# Side-chain substitutions in a minibinder for a prolyl isomerase

The target is a peptidyl-prolyl cis-trans isomerase, an enzyme that speeds rotation about the peptide bond preceding proline. The site combines aromatic and aliphatic side chains from strands, helices and loops with a charged rim rich in arginine and lysine. The binder is a helical protein of 92 residues.

Target sequence: MEPFTFLLASAFFATSAHAALPAAEVVATTATVVATSAARKVETLPSGVRVQHTFKGAGAHPTASDTVKVHYRGTLPDGSEFDSSHRRGKPIALPLSRVVKCWTDGVQTMQVGGKATLTCPSDTAYGQRGVPGSIPPNSVLKFDIELLSIGSDQ

Starting binder sequence: MGELLEELYELWEAFIAADGRENPEAAFAYKKKGMLVIAYMIGFDAPDPEERRAVRRAFYEVMLDQLDEAVEEDPSLEPFRERIDAIRRRVR

Predicted structure:
Amino acid sequence: MEPFTFLLASAFFATSAHAALPAAEVVATTATVVATSAARKVETLPSGVRVQHTFKGAGAHPTASDTVKVHYRGTLPDGSEFDSSHRRGKPIALPLSRVVKCWTDGVQTMQVGGKATLTCPSDTAYGQRGVPGSIPPNSVLKFDIELLSIGSDQ
Amino acid sequence: MGELLEELYELWEAFIAADGRENPEAAFAYKKKGMLVIAYMIGFDAPDPEERRAVRRAFYEVMLDQLDEAVEEDPSLEPFRERIDAIRRRVR
């Protein structure tokens, strides 16, 4: 090692998380895990779609005939993003009667103002075909969805 | 690919450039990928010709409605409304 590069900031994660866990810290850690688990209840729908509400909202539930306005982020099984309305800078309005079954079923469980993560088996999403250049065949997908509003179906 | 789809792409590309983005080429490239994802989400490649027509109409409505909303939020983009309307009239 050269002496001129001695300023390694390897310092002190001597705040090393392993320093002395008093009983109170153990209890807090346990409570945090329990609270996190309780807040992340996962529904499994008959189609196999999993819905985890991360914020319930307080508004209406959309129906299959509604147009919904959402922000969303879609990720592949390796966690890489294949699409995001946030990155495009604008939400999108889509008719629930014409979207993939994962969204048709999952978004109906949401309330306006709510947020959820949908886990989509491939047969409820893009199936064996995928989306060329974006989503491989037979991909299980995750969508983080924020339901912004429900529009009338025109 | 129909000529109408190329016109939609050109409209979106021009819109993104006019919106003052620092990197409009990258923003448009990402938008095209997202449009493809949306097109497949709503069944743009449906095998039945009558179903394809309905899905095609829905796709264009979704993409053009986003532009209409942007024009409503920013009056400097009003010149785009004629091009939006021209494409919308050609979507059967």
């Amino acid at each position: 090692m050269e002496p001129f590069t001695f300023l390694l900031a390897s310092a002190f994660f001597a705040t090393s998380a392993h320093a002395a866990l008093p009983a109170a810290e153990v209890v807090a850690t346990t409570a945090t895990v329990v609270a996190t688990s309780a807040a992340r209840k996962v529904e499994t729908l008959p189609s196999g779609v999993r819905v985890q509400h991360t914020f319930k909202g307080a508004g209406a539930h959309p129906t299959a005939s509604d147009t919904v306005k959402v922000h969303y982020r879609g990720t592949l099984p390796d966690g890489s993003e294949f699409d995001s309305s946030h990155r495009r800078g604008k939400p999108i309005a889509l008719p629930l009667s014409r979207v993939v079954k994962c969204w048709t079923d999952g978004v109906q469980t949401m309330q306006v103002g709510g947020k959820a993560t949908l886990t989509c088996p491939s047969d409820t999403a893009y199936g064996q075909r995928g989306v060329p250049g974006s989503i491989p065949p037979n991909s299980v997908l995750k969508f983080d969805i924020e339901l912004l509003s429900i529009g009338s179906d025109q | 690919m129909g000529e109408l789809l190329e016109e939609l792409y050109e409209l979106w590309e021009a819109f993104i450039a006019a919106d003052g983005r620092e990197n409009p080429e990258a923003a448009f490239a990402y938008k095209k990928k997202g449009m493809l994802v949306i097109a497949y989400m709503i069944g743009f490649d449906a095998p039945d010709p009558e179903e394809r027509r309905a899905v095609r109409r829905a796709f264009y409505e979704v993409m053009l409605d986003q532009l209409d909303e942007a024009v409503e939020e920013d009056p400097s983009l009003e010149p785009f409304r004629e091009r939006i309307d021209a494409i919308r009239r050609r979507v059967r």

Each trial alters the working design, the best so far, and is compared with it. All structures and all gains or losses in binding are computed, and none has been checked by experiment.

## Helix 2 and its flanking contacts

Trial 1 changes binder tyrosine 30 to leucine and is predicted to impair binding. On helix 2, Tyr30 hydrogen-bonds to target Glu81 and the backbone of Ser84 while lying against Asp83, Arg87 and Arg88. The variant cannot be placed reliably, but leucine has neither a hydroxyl nor a flat ring, which probably suit this polar patch.

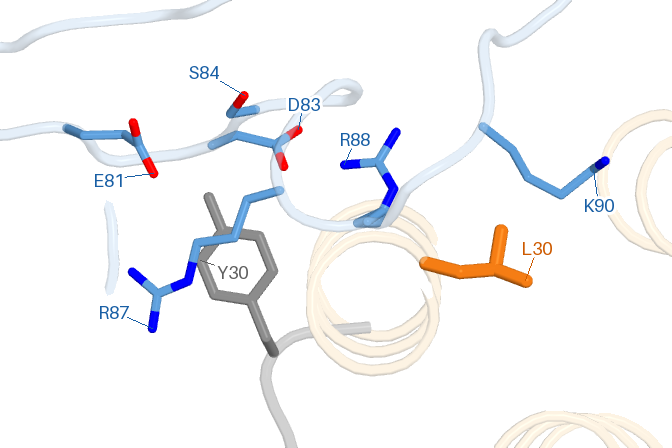
Tyrosine 30 to leucine, overlaid on the earlier pose near target Glu81, Ser84 and Arg87, with the old side chain gray, the new one orange and target residues blue. Each close-up shows one of several predicted models, with close polar atoms joined by dashes; only those that persist from model to model count as bonds in the text.

Trial 2 combines methionine 41 to glutamate with aspartate 45 to tyrosine, and is predicted to impair binding. Binder Met41 nestles among target Val99, Val100, Trp103 and Tyr126, while Asp45, in the following loop, forms a salt bridge with target Arg129. No dependable complex emerges for the variant. A charge in that hydrophobic pocket is a likely cost, although the two effects cannot be separated.

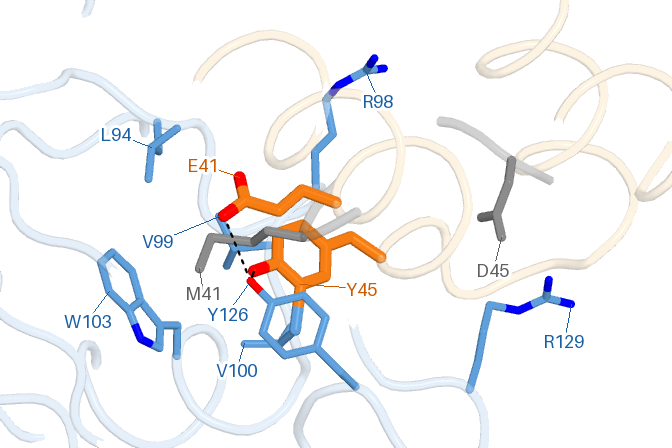
Methionine 41 to glutamate and aspartate 45 to tyrosine, with target Val100, Trp103, Tyr126 and Arg129.

In trial 3, glutamine 66 to lysine and glutamate 73 to glutamine are together predicted to impair binding. On binder helix 3, Gln66 hydrogen-bonds to the backbone of target Pro91 and touches Ile92, and Glu73 pairs with target Lys90. The new contacts are uncertain, but making the helix more positive near a target lysine may be unfavorable.

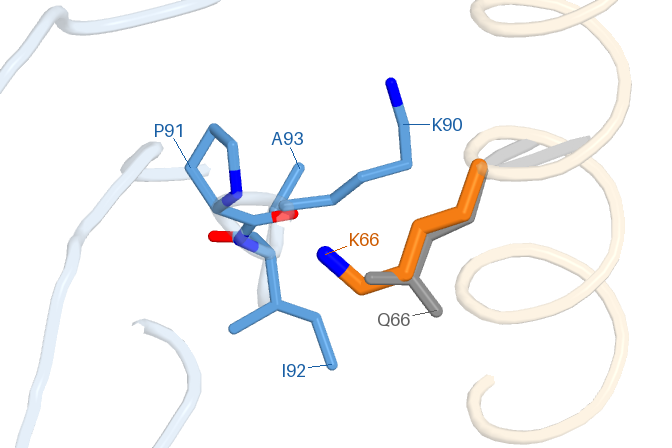
Glutamine 66 to lysine, overlaid on the earlier pose beside target Lys90, Pro91 and Ile92.

## Around target Arg88 and Arg98

Trial 4, lysine 31 to threonine on helix 2, is predicted to improve binding greatly. Binder Lys31 rests against target Arg88, bringing like charges together. Threonine keeps the contact without the charge, so relief of repulsion is the likely explanation. Elsewhere, binder Arg21 gains a hydrogen bond to the backbone of target Arg87, and binder Gln66 meets target Lys90. Thr31 enters the working design.

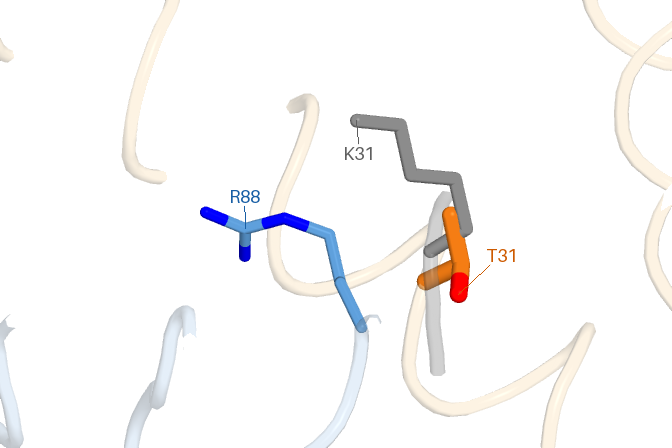
Lysine 31 to threonine beside target Arg88.

Trial 5 changes glutamate 51 to tryptophan and alanine 54 to aspartate, and is predicted to impair binding severely. Both original residues, on binder helix 3, only graze target Arg98, and the variant's placement is unresolved. These contacts do not explain the loss.

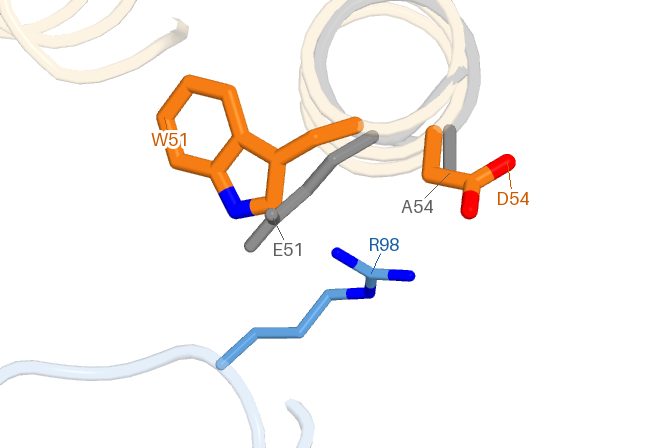
Glutamate 51 to tryptophan and alanine 54 to aspartate, overlaid on the earlier pose near target Arg98.

Shortening isoleucine 42 to valine in trial 6 is predicted to impair binding. Either side chain on helix 2 only brushes target Leu94 and Arg98, but binder Gln66 loses its contact with target Lys90. The smaller residue may subtly change how the binder sits, and Ile42 stays.

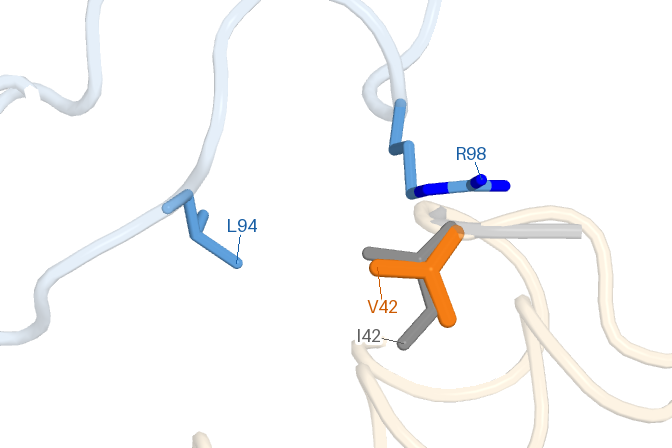
Isoleucine 42 to valine beside target Leu94 and Arg98.

## Positions 30 and 40 on helix 2

Trial 7, tyrosine 40 to histidine, is predicted to impair binding greatly. Binder Tyr40 lies against target Tyr126, Arg129, Val131 and Pro132. The variant has no trustworthy modelled position, but a more polar imidazole ring may be a poor partner for this largely nonpolar surface.

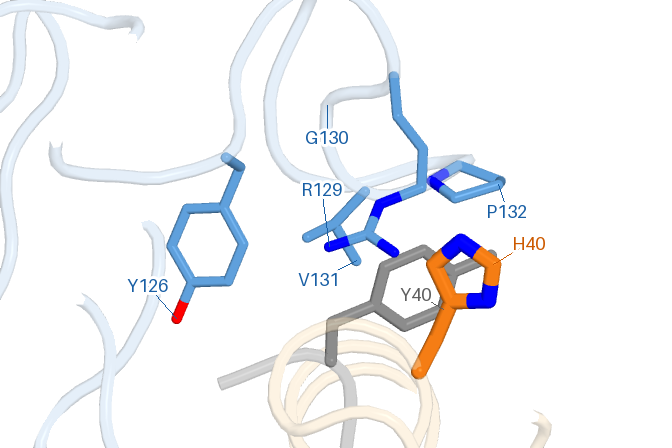
Tyrosine 40 to histidine, overlaid on the earlier pose against target Tyr126, Arg129, Val131 and Pro132.

In trial 8, tyrosine 30 to isoleucine is predicted to impair binding sharply. Isoleucine cannot supply the tyrosine's hydrogen bonds to target Glu81 and Ser84, and its branched shape may fit less well against Asp83 and Arg87. Its actual contacts remain uncertain.

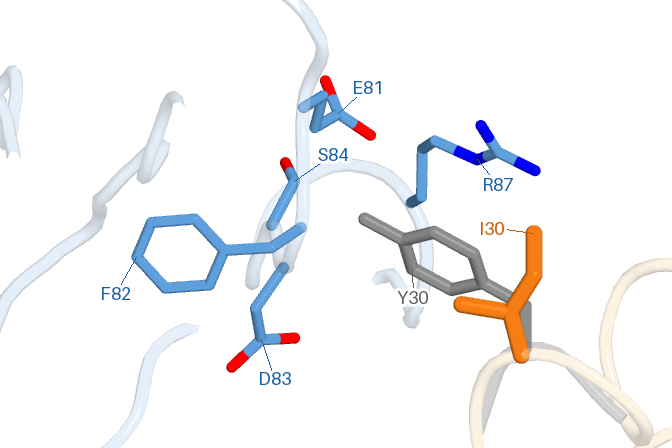
Tyrosine 30 to isoleucine, overlaid on the earlier pose near target Glu81, Asp83, Ser84 and Arg87.

Trial 9 changes tyrosine 30 to threonine and is also predicted to impair binding greatly. The complex is again poorly defined. Threonine has a hydroxyl but is probably too short to reach target Glu81 and Ser84, suggesting that this position needs length as well as hydrogen bonding.

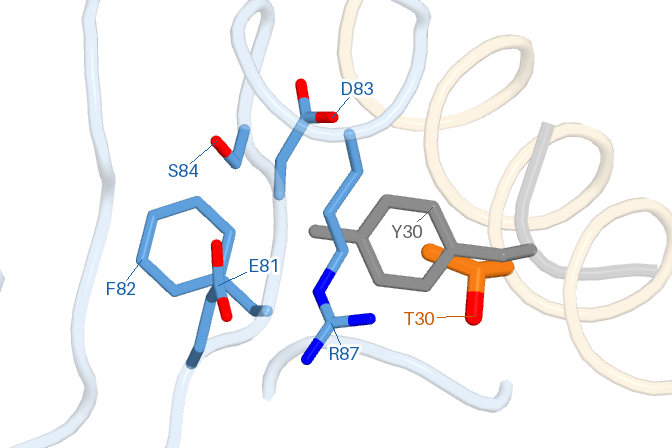
Tyrosine 30 to threonine with target Glu81, Asp83, Ser84 and Arg87.

Tyrosine 40 to aspartate, in trial 10, is predicted to impair binding severely. Although target Arg129 is close to the original ring, no reliable structure supports a new salt bridge. Stripping water from a carboxylate beside target Tyr126, Val131 and Pro132 may cost more than the attraction repays.

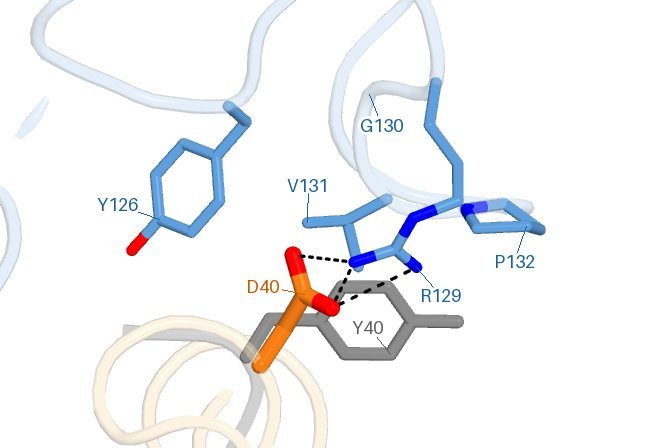
Tyrosine 40 to aspartate with target Tyr126, Arg129, Val131 and Pro132.

## The charged rim and the Arg129 loop

Trial 11 changes valine 55 to aspartate on helix 3 and is predicted to improve binding greatly. Valine scarcely reaches target Arg98, whereas aspartate forms a salt bridge with it. Binder Gln66 also gains a hydrogen bond to the backbone of target Pro91, while binder Asp45 loses its bridge to target Arg129. The gains appear to outweigh that loss, and Asp55 is carried forward.

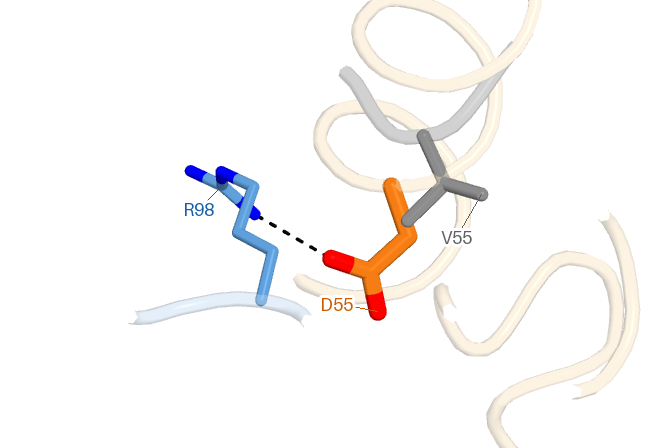
Valine 55 to aspartate beside target Arg98.

In trial 12, aspartate 19 to glutamate on helix 1 is predicted to impair binding greatly. Neither residue touches the target consistently. However, binder Tyr30 loses its hydrogen bond to target Glu81, and binder Thr31 and Leu36 lose contact with target Arg88 and Val131, respectively. The effect seems indirect, and its cause is unclear.

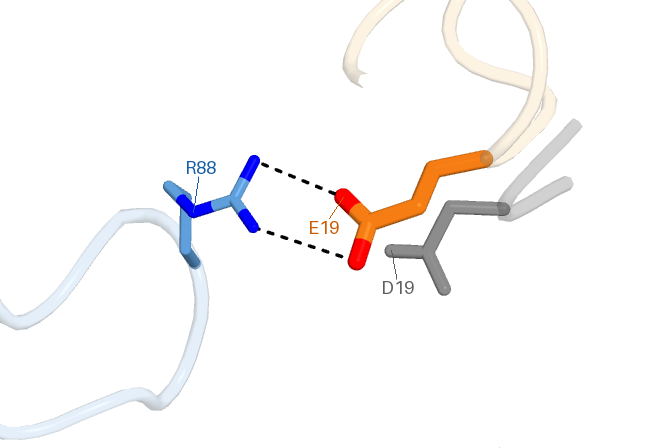
Aspartate 19 to glutamate, shown with target Arg88.

Trial 13 pairs tyrosine 40 to methionine with glutamine 66 to valine, and is predicted to impair binding severely. The variant cannot be positioned with confidence. Flexible methionine may fit poorly against the target's Arg129 loop, and valine cannot reproduce glutamine's side-chain hydrogen bonding at target Pro91. Either substitution could be responsible.

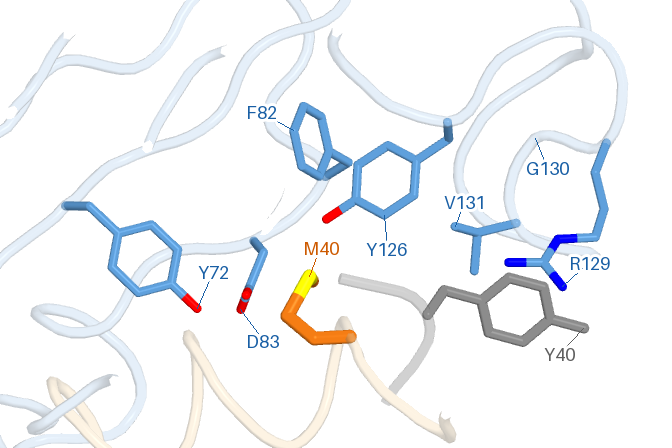
Tyrosine 40 to methionine, overlaid on the earlier pose near target Tyr126, Arg129 and Val131.

Trial 14 pairs aspartate 19 to glutamate with tyrosine 40 to glycine, and is predicted to improve binding. Binder Glu19 now forms a salt bridge with target Lys90, while Gly40 gives up the ring's packing and only skims target Val100, Tyr126 and Arg129. Target Lys90 also meets binder Trp12, comes near the like charge of Arg21 and loses its bridge to Glu73. Binder Leu36 leaves target Val131.

Because Glu19 alone is unfavorable in the same working design, its effect evidently depends on position 40. Removing that side chain may let the binder settle differently, although glycine is never tested alone. Both substitutions are kept.

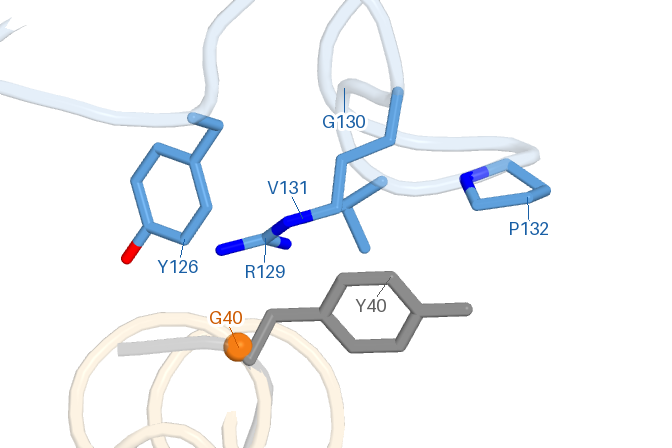
Tyrosine 40 to glycine with target Tyr126, Arg129, Val131 and Pro132.

## The hydrophobic pocket and its edge

In trial 15, valine 37 to glutamate and methionine 41 to leucine are predicted to impair binding greatly. Binder Glu37 retains valine's contacts with target Phe82, Asp83 and Tyr126, reaches Val131 and hydrogen-bonds to Ser134, but brings negative charge close to Asp83. Binder Leu41 keeps the backbone hydrogen bond to target Val100 yet loses methionine's contacts with Val99 and Phe143. Binder Gln66 also parts from target Lys90. Repulsion and a less completely filled pocket may both contribute.

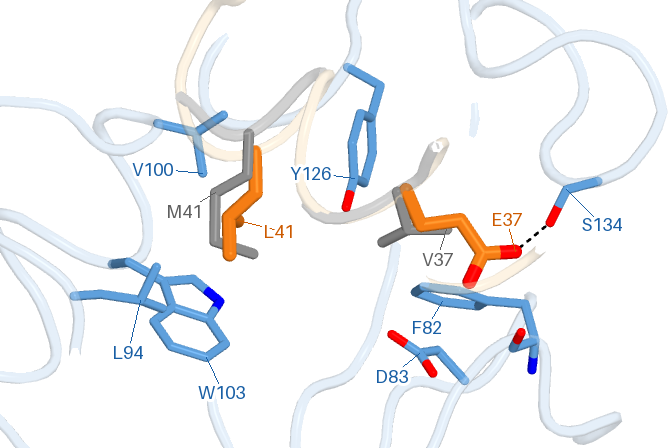
Valine 37 to glutamate and methionine 41 to leucine, with target Phe82, Asp83, Val100, Trp103, Tyr126 and Ser134.

Trial 16, threonine 31 to aspartate, is predicted to leave binding essentially unchanged. Aspartate rests against target Arg88 as threonine does, without a salt bridge. Binder Arg21 gains contact with that arginine, while binder Gln66 loses its hydrogen bond to target Pro91. Avoiding positive charge here seems to matter more than adding negative charge, and Thr31 stays.

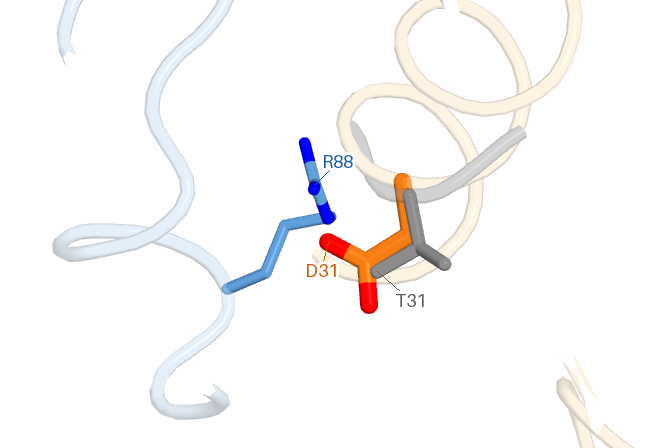
Threonine 31 to aspartate beside target Arg88.

## What the target wants from a binder

The best design comes from trial 14. It carries Glu19, Thr31, Gly40 and Asp55, and is predicted to bind far better than the start.

Final binder sequence: MGELLEELYELWEAFIAAEGRENPEAAFAYTKKGMLVIAGMIGFDAPDPEERRADRRAFYEVMLDQLDEAVEEDPSLEPFRERIDAIRRRVR

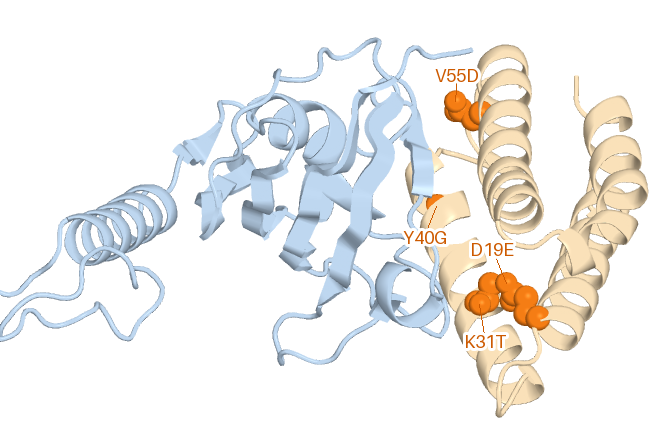
The final complex, with the target pale blue, the binder pale orange and side chains that differ from the start as orange spheres.

The predictions favor a hydrophobic center, with binder Met41 in the pocket around target Trp103, binder Val37 against target Phe82, and binder Ile38, Ile42 and Val62 covering target Ile92 and Leu94. Beside it, they favor the ring and hydroxyl of binder Tyr30 and retain the hydrogen-bonding amide of Gln66.

At the rim, they favor acidic binder residues that reach a basic partner: Asp55 with target Arg98, Glu69 with target Lys69, and Glu19 with target Lys90 when accompanied by binder Gly40. Position 31 accepts threonine or aspartate.

They disfavor lysine facing target Arg88, smaller nonaromatic residues at position 30, valine at 42, and histidine or aspartate at 40. Charge at 37 or 41 also looks unfavorable, though that evidence comes only from paired substitutions.